# Side-chain choices in a minibinder for a class I SAM-dependent methyltransferase

The target is a class I SAM-dependent methyltransferase from Gammaproteobacteria, possibly just one domain of it. The site combines two helices near the N-terminus, their adjoining loops and the tryptophan-bearing C-terminal tail.

Target sequence: MTTPHQALARIIDTCQPATLVVCGEIAGEVGNHWCQHHSESAMTTLDTSTPNDAFPLPETQDLALVTNTLEHLSHDEGQVLLGQLRNYGTHQIAVVVTDCPGWSFTDFIGLGFRRQAELGDENNPLTLYTYNIDSYNHKRAWNNPDNWANPEMWGKAWW

Starting minibinder, 64 residues: SDRMERRVRSFFEFMRDAYPEFLHVVLQEHYDELRAQGPTREARRYKRIVERLAREYGLDISLN

The predicted pose of the binder on its target:
């Protein structure tokens, strides 16, 4: 059984981001550890209560990690957040979310996300959704075996 | 082959620094995933690299 910390740590290591944006306590913790270990990486932290206030971001982001955020936004605010991450700055997005009435599997699929894994435990179940612009946009990425395996999701099972 | 070792070392060191309590289980899970893809030289090489790194850092980690 995999914790959100383990899953996001594998994602960030696979991604090797130079720039990342984080929202939520666990996402921020993983990002902080990454940047402490990789001083060349730069992190931007979004406010979990008003994450949309930070957009547009000042530069393109390689990775976005979002935890414990969508559960507390209106559906419209969450949709704007994920859309802006997808459209303005982030090439890979990982979202960890509880089962909540505002966000369904269909909502994530409609934004181009994939249901990647179930995390946590029986008392605190979480779902990991991921988006990767290379798998969304380009057959060149698809035709390159190194890139097609989604290097950020090494092994395809859960990383 | 040098690429695999560098990537495994990078991950090992990151997890050891950030989440030492999860280091063994994550390494074992990845080994299990590699074996499930088929009997491969890759899985055996991964295990040898991990166990050598564990010895280098004075950790008692063995993959099964």
């Amino acid at each position: 059984m995999t914790t959100p910390h383990q899953a996001l740590a594998r994602i960030i290591d696979t991604c090797q981001p130079a720039t990342l944006v984080v929202c939520g306590e666990i996402a921020g913790e993983v990002g902080n550890h990454w940047c402490q270990h990789h001083s060349e990486s730069a992190m931007t932290t979004l406010d979990t209560s008003t994450p949309n206030d930070a957009f547009p971001l000042p530069e393109t982001q390689d990775l976005a990690l979002v935890t414990n955020t969508l559960e507390h936004l209106s559906h419209d605010e969450g949709q704007v957040l994920l859309g802006q991450l997808r459209n303005y700055g982030t090439h890979q997005i990982a979202v960890v979310v509880t089962d909540c009435p505002g966000w369904s599997f269909t909502d994530f699929i409609g934004l181009g996300f994939r249901r990647q894994a179930e995390l946590g435990d029986e008392n605190n179940p979480l779902t990991l959704y991921t988006y990767n612009i290379d798998s969304y946009n380009h057959k060149r990425a698809w035709n390159n075996p190194d890139n097609w395996a989604n290097p950020e999701m090494w092994g395809k099972a859960w990383w | 082959s040098d690429r695999m070792e560098r990537r495994v070392r990078s991950f090992f060191e990151f997890m050891r620094d950030a989440y030492p309590e999860f280091l063994h289980v994550v390494l074992q899970e990845h080994y299990d995933e590699l074996r499930a893809q088929g009997p491969t030289r890759e899985a055996r090489r991964y295990k040898r690299i991990v166990e050598r790194l564990a010895r280098e850092y004075g950790l008692d980690i063995s993959l099964n």

All structures and binding outcomes here are computed predictions, and none comes from an assay. Each trial makes one edit to the parent sequence, meaning the best design so far, and every edit is in the binder.

## 1. p.Asp17His

Under p.Asp17His, predicted affinity for the target goes down sharply. Asp17, in the binder's first helix, hydrogen-bonds to target His37, whereas the variant cannot be placed reliably on the target. A short carboxylate is a natural partner for histidine, and a second imidazole probably cannot reproduce that pairing. Asp17 stays.

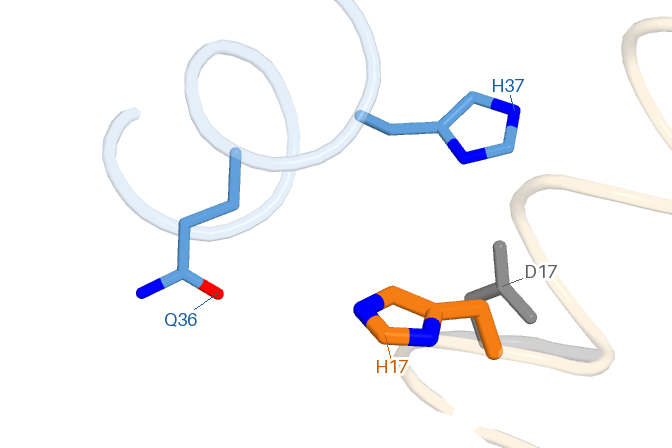
p.Asp17His overlaid on the parent pose, with the old side chain gray, the new one orange, and target Gln36 and His37 blue. Throughout, dashed lines are the polar contacts of just the one model drawn; the discussion ignores those that don't recur across predictions.

## 2. p.Glu13His

The modelled grip of the p.Glu13His variant on the target loosens greatly. Binder Glu13, also in helix 1, only grazes target His37, yet histidine here leaves no dependable binding arrangement. So light a contact does not explain so large a loss. The edit is dropped.

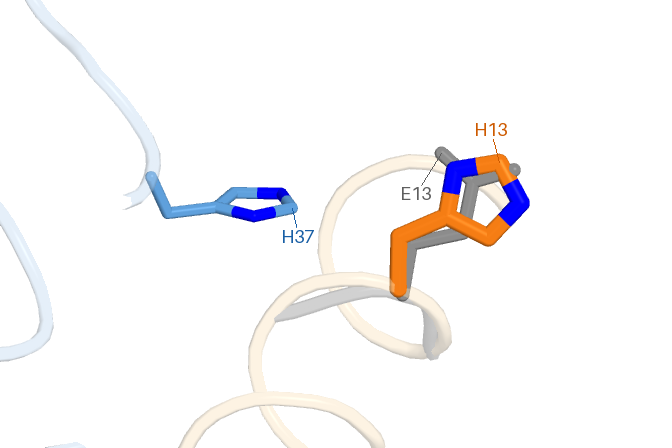
p.Glu13His overlaid on the parent pose, beside target His37.

## 3. p.His30Ile

For p.His30Ile, predicted binding to the target is lower. His30, in the binder's second helix, rests against target Trp159, while the variant's placement is uncertain. A branched aliphatic side chain may suit this tryptophan less well than a flat, polar one. The parent sequence is unchanged.

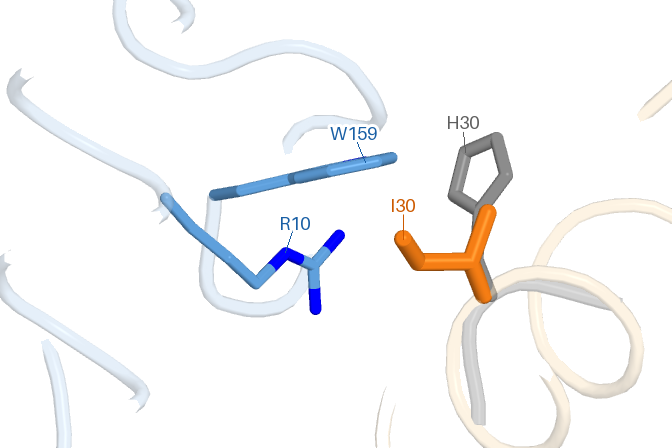
p.His30Ile overlaid on the parent pose, with target Arg10 and Trp159.

## 4. p.Tyr19Phe

Next to the parent sequence, the p.Tyr19Phe variant is predicted to bind better. Tyr19, in the loop after the binder's first helix, lies against target His5, Ala9, Val30 and His33. Phenylalanine keeps the first three and trades His33 for Glu29, while binder Phe14 loses its contact with target His37.

Removing the hydroxyl plausibly lets the ring settle against this partly nonpolar patch without the cost of burying a polar group. Phe19 is carried forward.

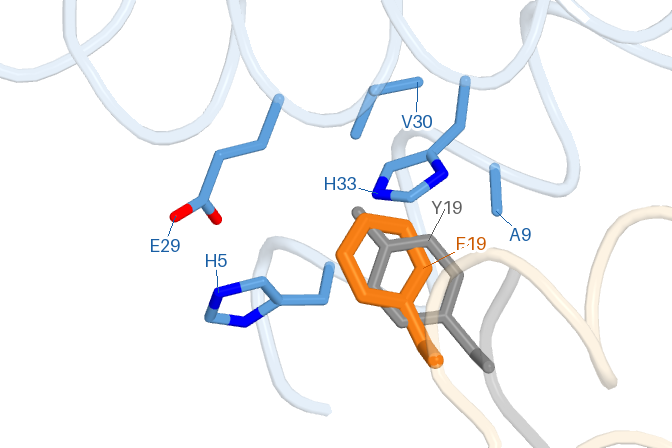
p.Tyr19Phe among target His5, Ala9, Glu29, Val30 and His33.

## 5. p.Arg7Glu

p.Arg7Glu leaves the design a much weaker binder in the prediction. From helix 1, binder Arg7 forms a salt bridge with target Asp13 and hydrogen-bonds to the backbone of target Asp13 and Trp158, linking a helix to the tail.

The variant has no well-defined placement. Glutamate cannot donate those hydrogen bonds and would face a like charge, which likely accounts for the loss. Arg7 stays.

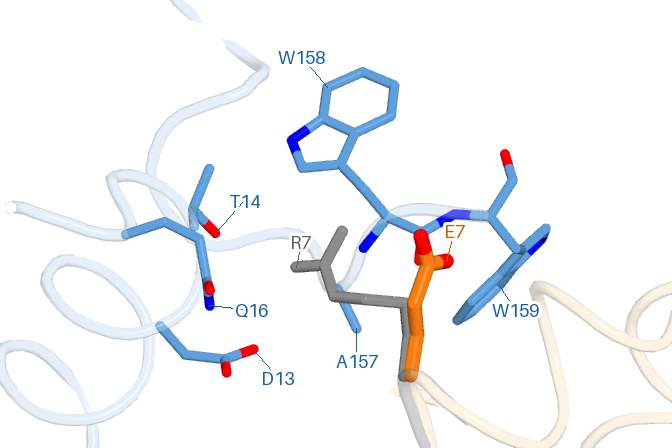
p.Arg7Glu overlaid on the parent pose, near target Asp13, Trp158 and Trp159.

## 6. p.Phe14Asp

Under p.Phe14Asp, computed affinity falls steeply. Binder Phe14 reaches from helix 1 to both target helices, touching Ala9 and Ile12 on one and His33 and Trp34 on the other. No reliable complex emerges with aspartate, which presumably gives up that packing and puts a charge where water has little access. Phe14 is kept.

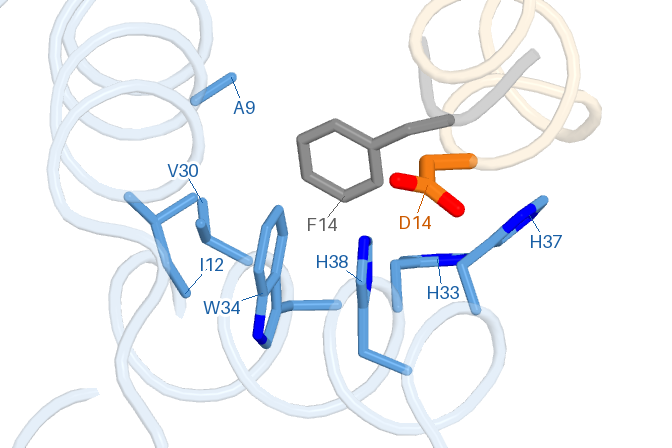
p.Phe14Asp overlaid on the parent pose, with target Ala9, Ile12, His33 and Trp34.

## 7. p.Ala18Leu

The predicted grip of the p.Ala18Leu variant loosens severely. Ala18, at the end of the binder's first helix, sits directly against target His33. With leucine the docking becomes uncertain, suggesting that a gap suited to a methyl group cannot take three more carbons. The edit is set aside.

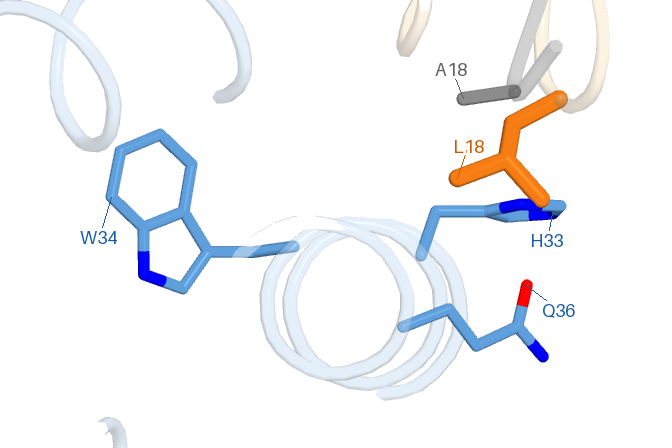
p.Ala18Leu overlaid on the parent pose, near target His33, Trp34 and Gln36.

## 8. p.Ala18Tyr

For p.Ala18Tyr, modelled binding is far lower. A ring could in principle stack on target His33, where the alanine rests, but this variant also lacks a trustworthy placement. Since aliphatic and aromatic replacements fare alike, size is the likely limit. Binder Ala18 remains.

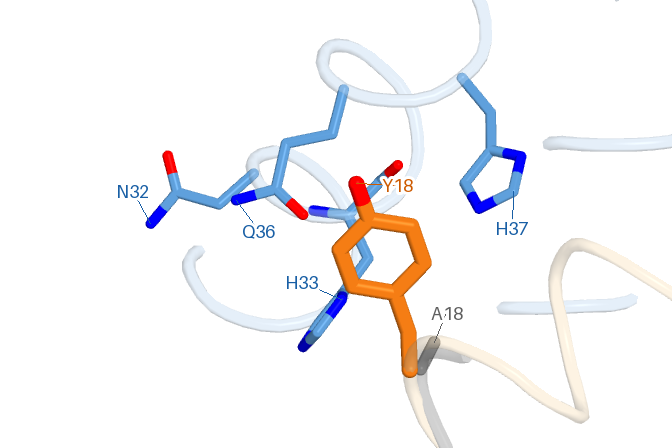
p.Ala18Tyr overlaid on the parent pose, with target Asn32, His33, Gln36 and His37.

## 9. p.Glu13Ser

Compared with the parent sequence, the p.Glu13Ser variant is expected to bind worse. Serine brushes target His37 as glutamate does, and binder Phe14 and Phe19 even gain contacts with target His37 and His33, respectively.

The contacts do not account for the result. Serine and histidine both remove a negative charge and favor helices less than glutamate, so either property may matter. Binder Glu13 stays.

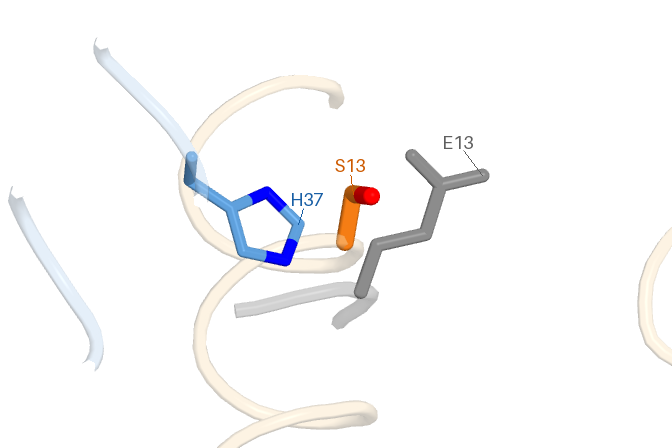
p.Glu13Ser beside target His37.

## 10. p.His30Arg

p.His30Arg makes the design a stronger predicted binder. In the current parent sequence, binder His30 hydrogen-bonds to target Arg10 and touches Trp159. Arginine instead lies against target Trp158, and binder Phe14 regains target His37.

The new side chain also brings a positive charge close to target Arg10, normally a liability. Arginine often packs well against tryptophan, which may outweigh the repulsion and fits the idea that isoleucine lacks a useful flat, polar group. Arg30 is carried forward.

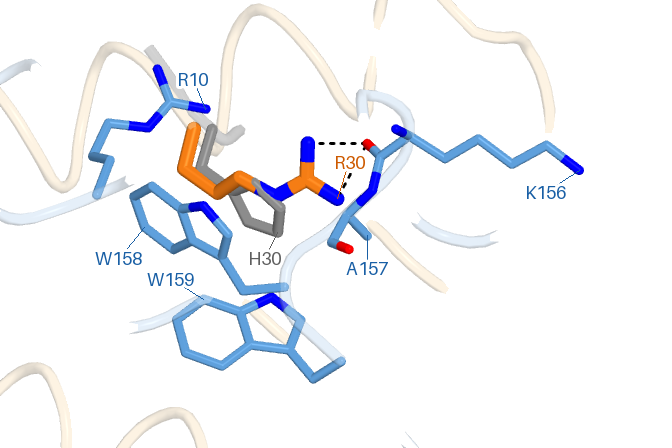
p.His30Arg with target Arg10, Trp158 and Trp159.

## 11. p.Phe22Tyr

Under p.Phe22Tyr, predicted affinity holds about steady. Either ring, projecting from binder helix 2, covers target Thr3, His5 and Gln6, although binder Phe11 loses touch with target Trp158 in the variant. These polar neighbors seem to tolerate a hydroxyl without rewarding it. The parent sequence keeps Phe22.

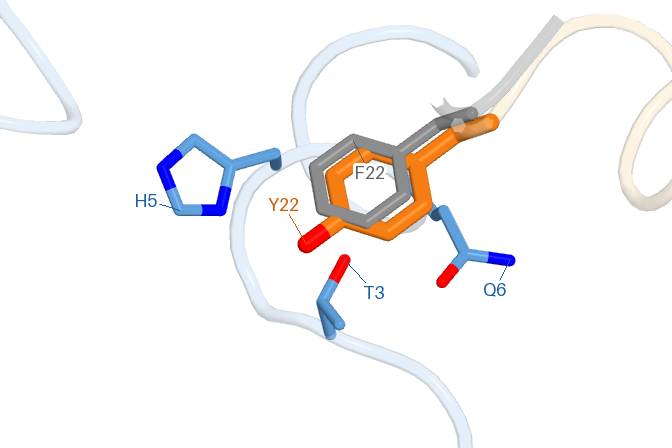
p.Phe22Tyr with target Thr3, His5 and Gln6.

## 12. p.Val25Gly

The computed grip of the p.Val25Gly variant tightens. Valine and glycine at this position in binder helix 2 both make only glancing contact with target Gln6, so the contacts offer no explanation. Glycine usually destabilizes a helix, though removing the branched side chain might let this one sit more comfortably. Gly25 joins the parent sequence.

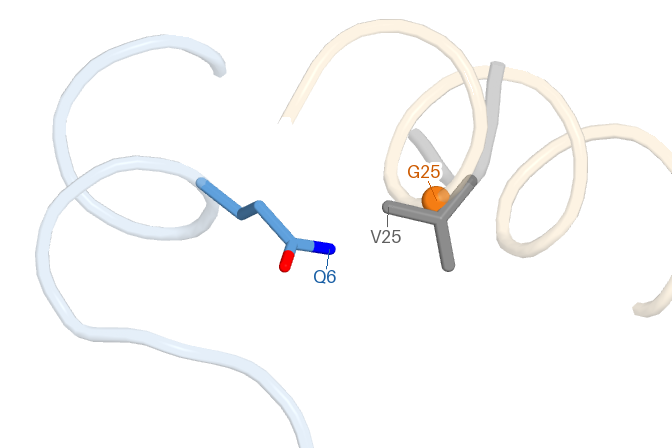
p.Val25Gly beside target Gln6.

## 13. p.Arg3Glu

For p.Arg3Glu, predicted binding is essentially steady. Arg3, near the start of binder helix 1, leans on target Trp159, while glutamate makes no lasting contact. The same charge reversal is very costly at binder position 7, so the value of an arginine appears to depend on the specific bonds it forms. Arg3 is retained.

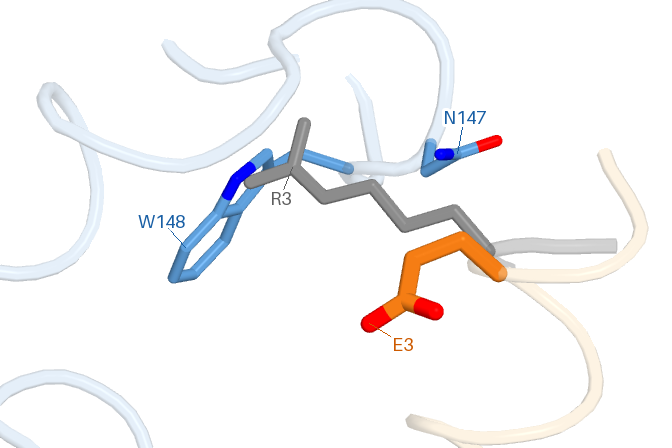
p.Arg3Glu with target Asn147 and Trp148, the parent binder overlaid on the variant's pose.

## 14. p.Val26Arg

Next to the parent sequence, the p.Val26Arg variant is modelled to bind far worse. Binder Val26, in helix 2, nestles against target Gln6 and Arg10, and the variant finds no convincing fit. Arginine probably crowds this spot while adding a like charge beside Arg10, apparently without the compensation available at binder position 30. Val26 stays.

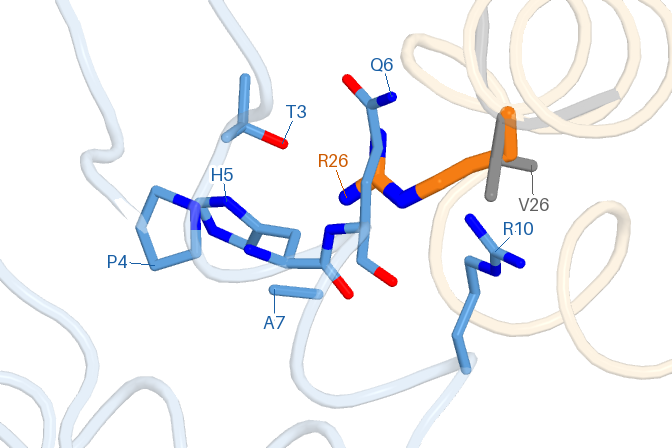
p.Val26Arg overlaid on the parent pose, near target Thr3, Gln6 and Arg10.

## 15. p.Phe19Trp

p.Phe19Trp leaves the design a weaker binder by prediction. The larger ring keeps the binder loop's contacts with target His5, Glu29 and Val30 and adds His33, while binder Arg3 picks up target Trp158.

Extra contact need not mean a better fit. Tryptophan and tyrosine both add bulk and a polar group to what phenylalanine offers, and either feature may be unwelcome here. Phe19 remains.

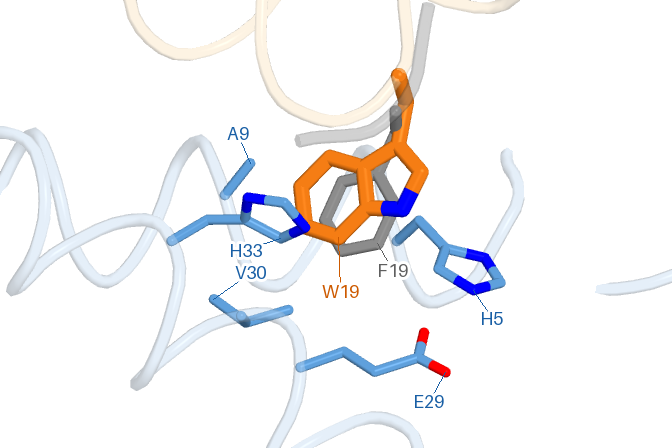
p.Phe19Trp among target His5, Ala9, Glu29, Val30 and His33.

## 16. p.Met4Phe

Under p.Met4Phe, expected affinity holds roughly steady. Met4, early in binder helix 1, touches target Trp159, whereas phenylalanine has no persistent partner on the target. As at binder position 3, this single contact with the tail looks dispensable. The edit is not carried forward.

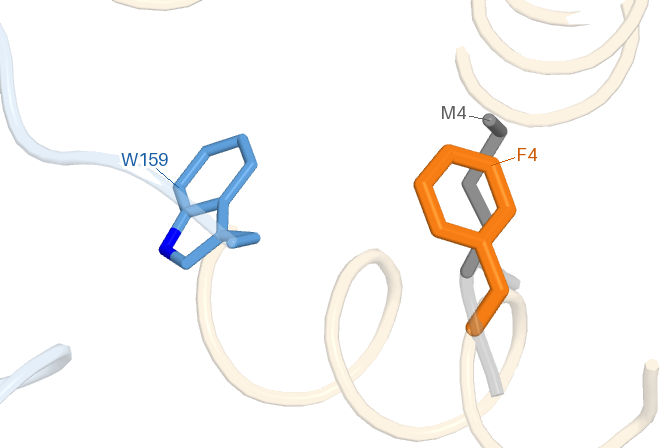
p.Met4Phe near target Trp159.

## 17. p.Phe14Leu

The predicted grip of the p.Phe14Leu variant loosens drastically. Binder Phe14 now contacts target Ala9, Ile12, His33, Trp34 and His37, and with leucine the bound arrangement is unresolved. Taken with the aspartate result, this suggests that hydrophobicity alone is insufficient and that the pocket needs the ring's reach and flat shape. Phe14 stays.

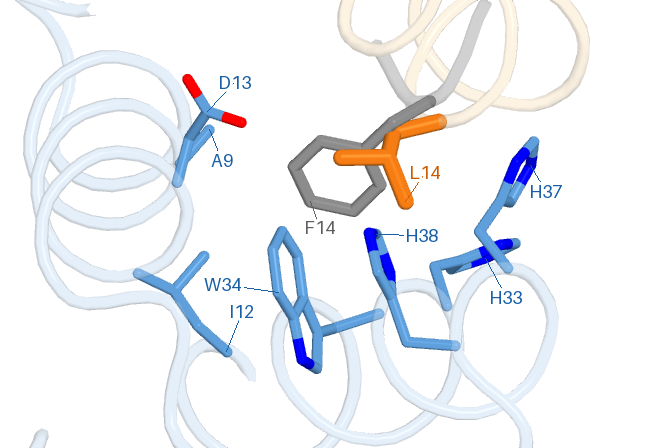
p.Phe14Leu overlaid on the parent pose, with target Ala9, Ile12, His33, Trp34 and His37.

## What this target wants from a binder

The best design in the series carries p.Tyr19Phe/p.Val25Gly/p.His30Arg. It is predicted to bind far better than the starting design, and its interface is modelled with confidence.

Final sequence: SDRMERRVRSFFEFMRDAFPEFLHGVLQERYDELRAQGPTREARRYKRIVERLAREYGLDISLN

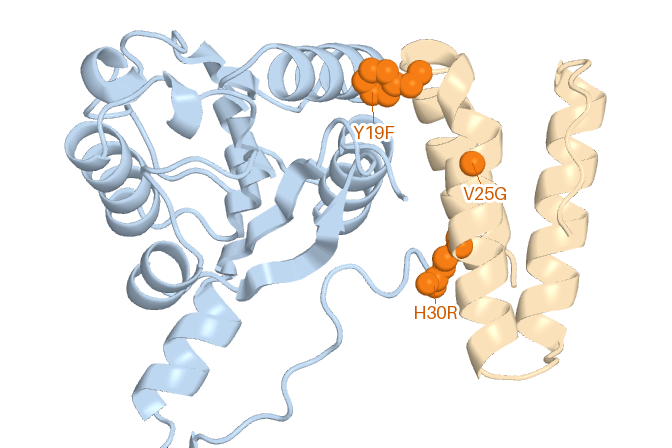
The final complex, with the target pale blue, the binder pale orange and the side chains that differ from the start as orange spheres.

Along binder helix 1, the predictions favor Arg7 to pair with target Asp13, Phe14 to bridge the target helices, Asp17 to hydrogen-bond with target His37 and a small Ala18 against target His33. They also favor binder Glu13, despite its slight contact. In the binder's loop, phenylalanine at position 19 is preferred to tyrosine or tryptophan.

In binder helix 2, they accept phenylalanine or tyrosine at 22 and favor glycine at 25, compact valine at 26 and arginine at 30, which meets target Trp158 and Trp159 in the final model. Binder Phe11 and Met15 add packing around target Ala9, and binder Glu29 and Glu33 form salt bridges with target Arg10, but no trial tests these positions.

Binder positions 3 and 4 tolerate the replacements tried. The predictions argue most strongly against reversing the charge at 7, exchanging the acids at 13 or 17 for histidine, removing the ring at 14, adding bulk at 18 or placing arginine at 26.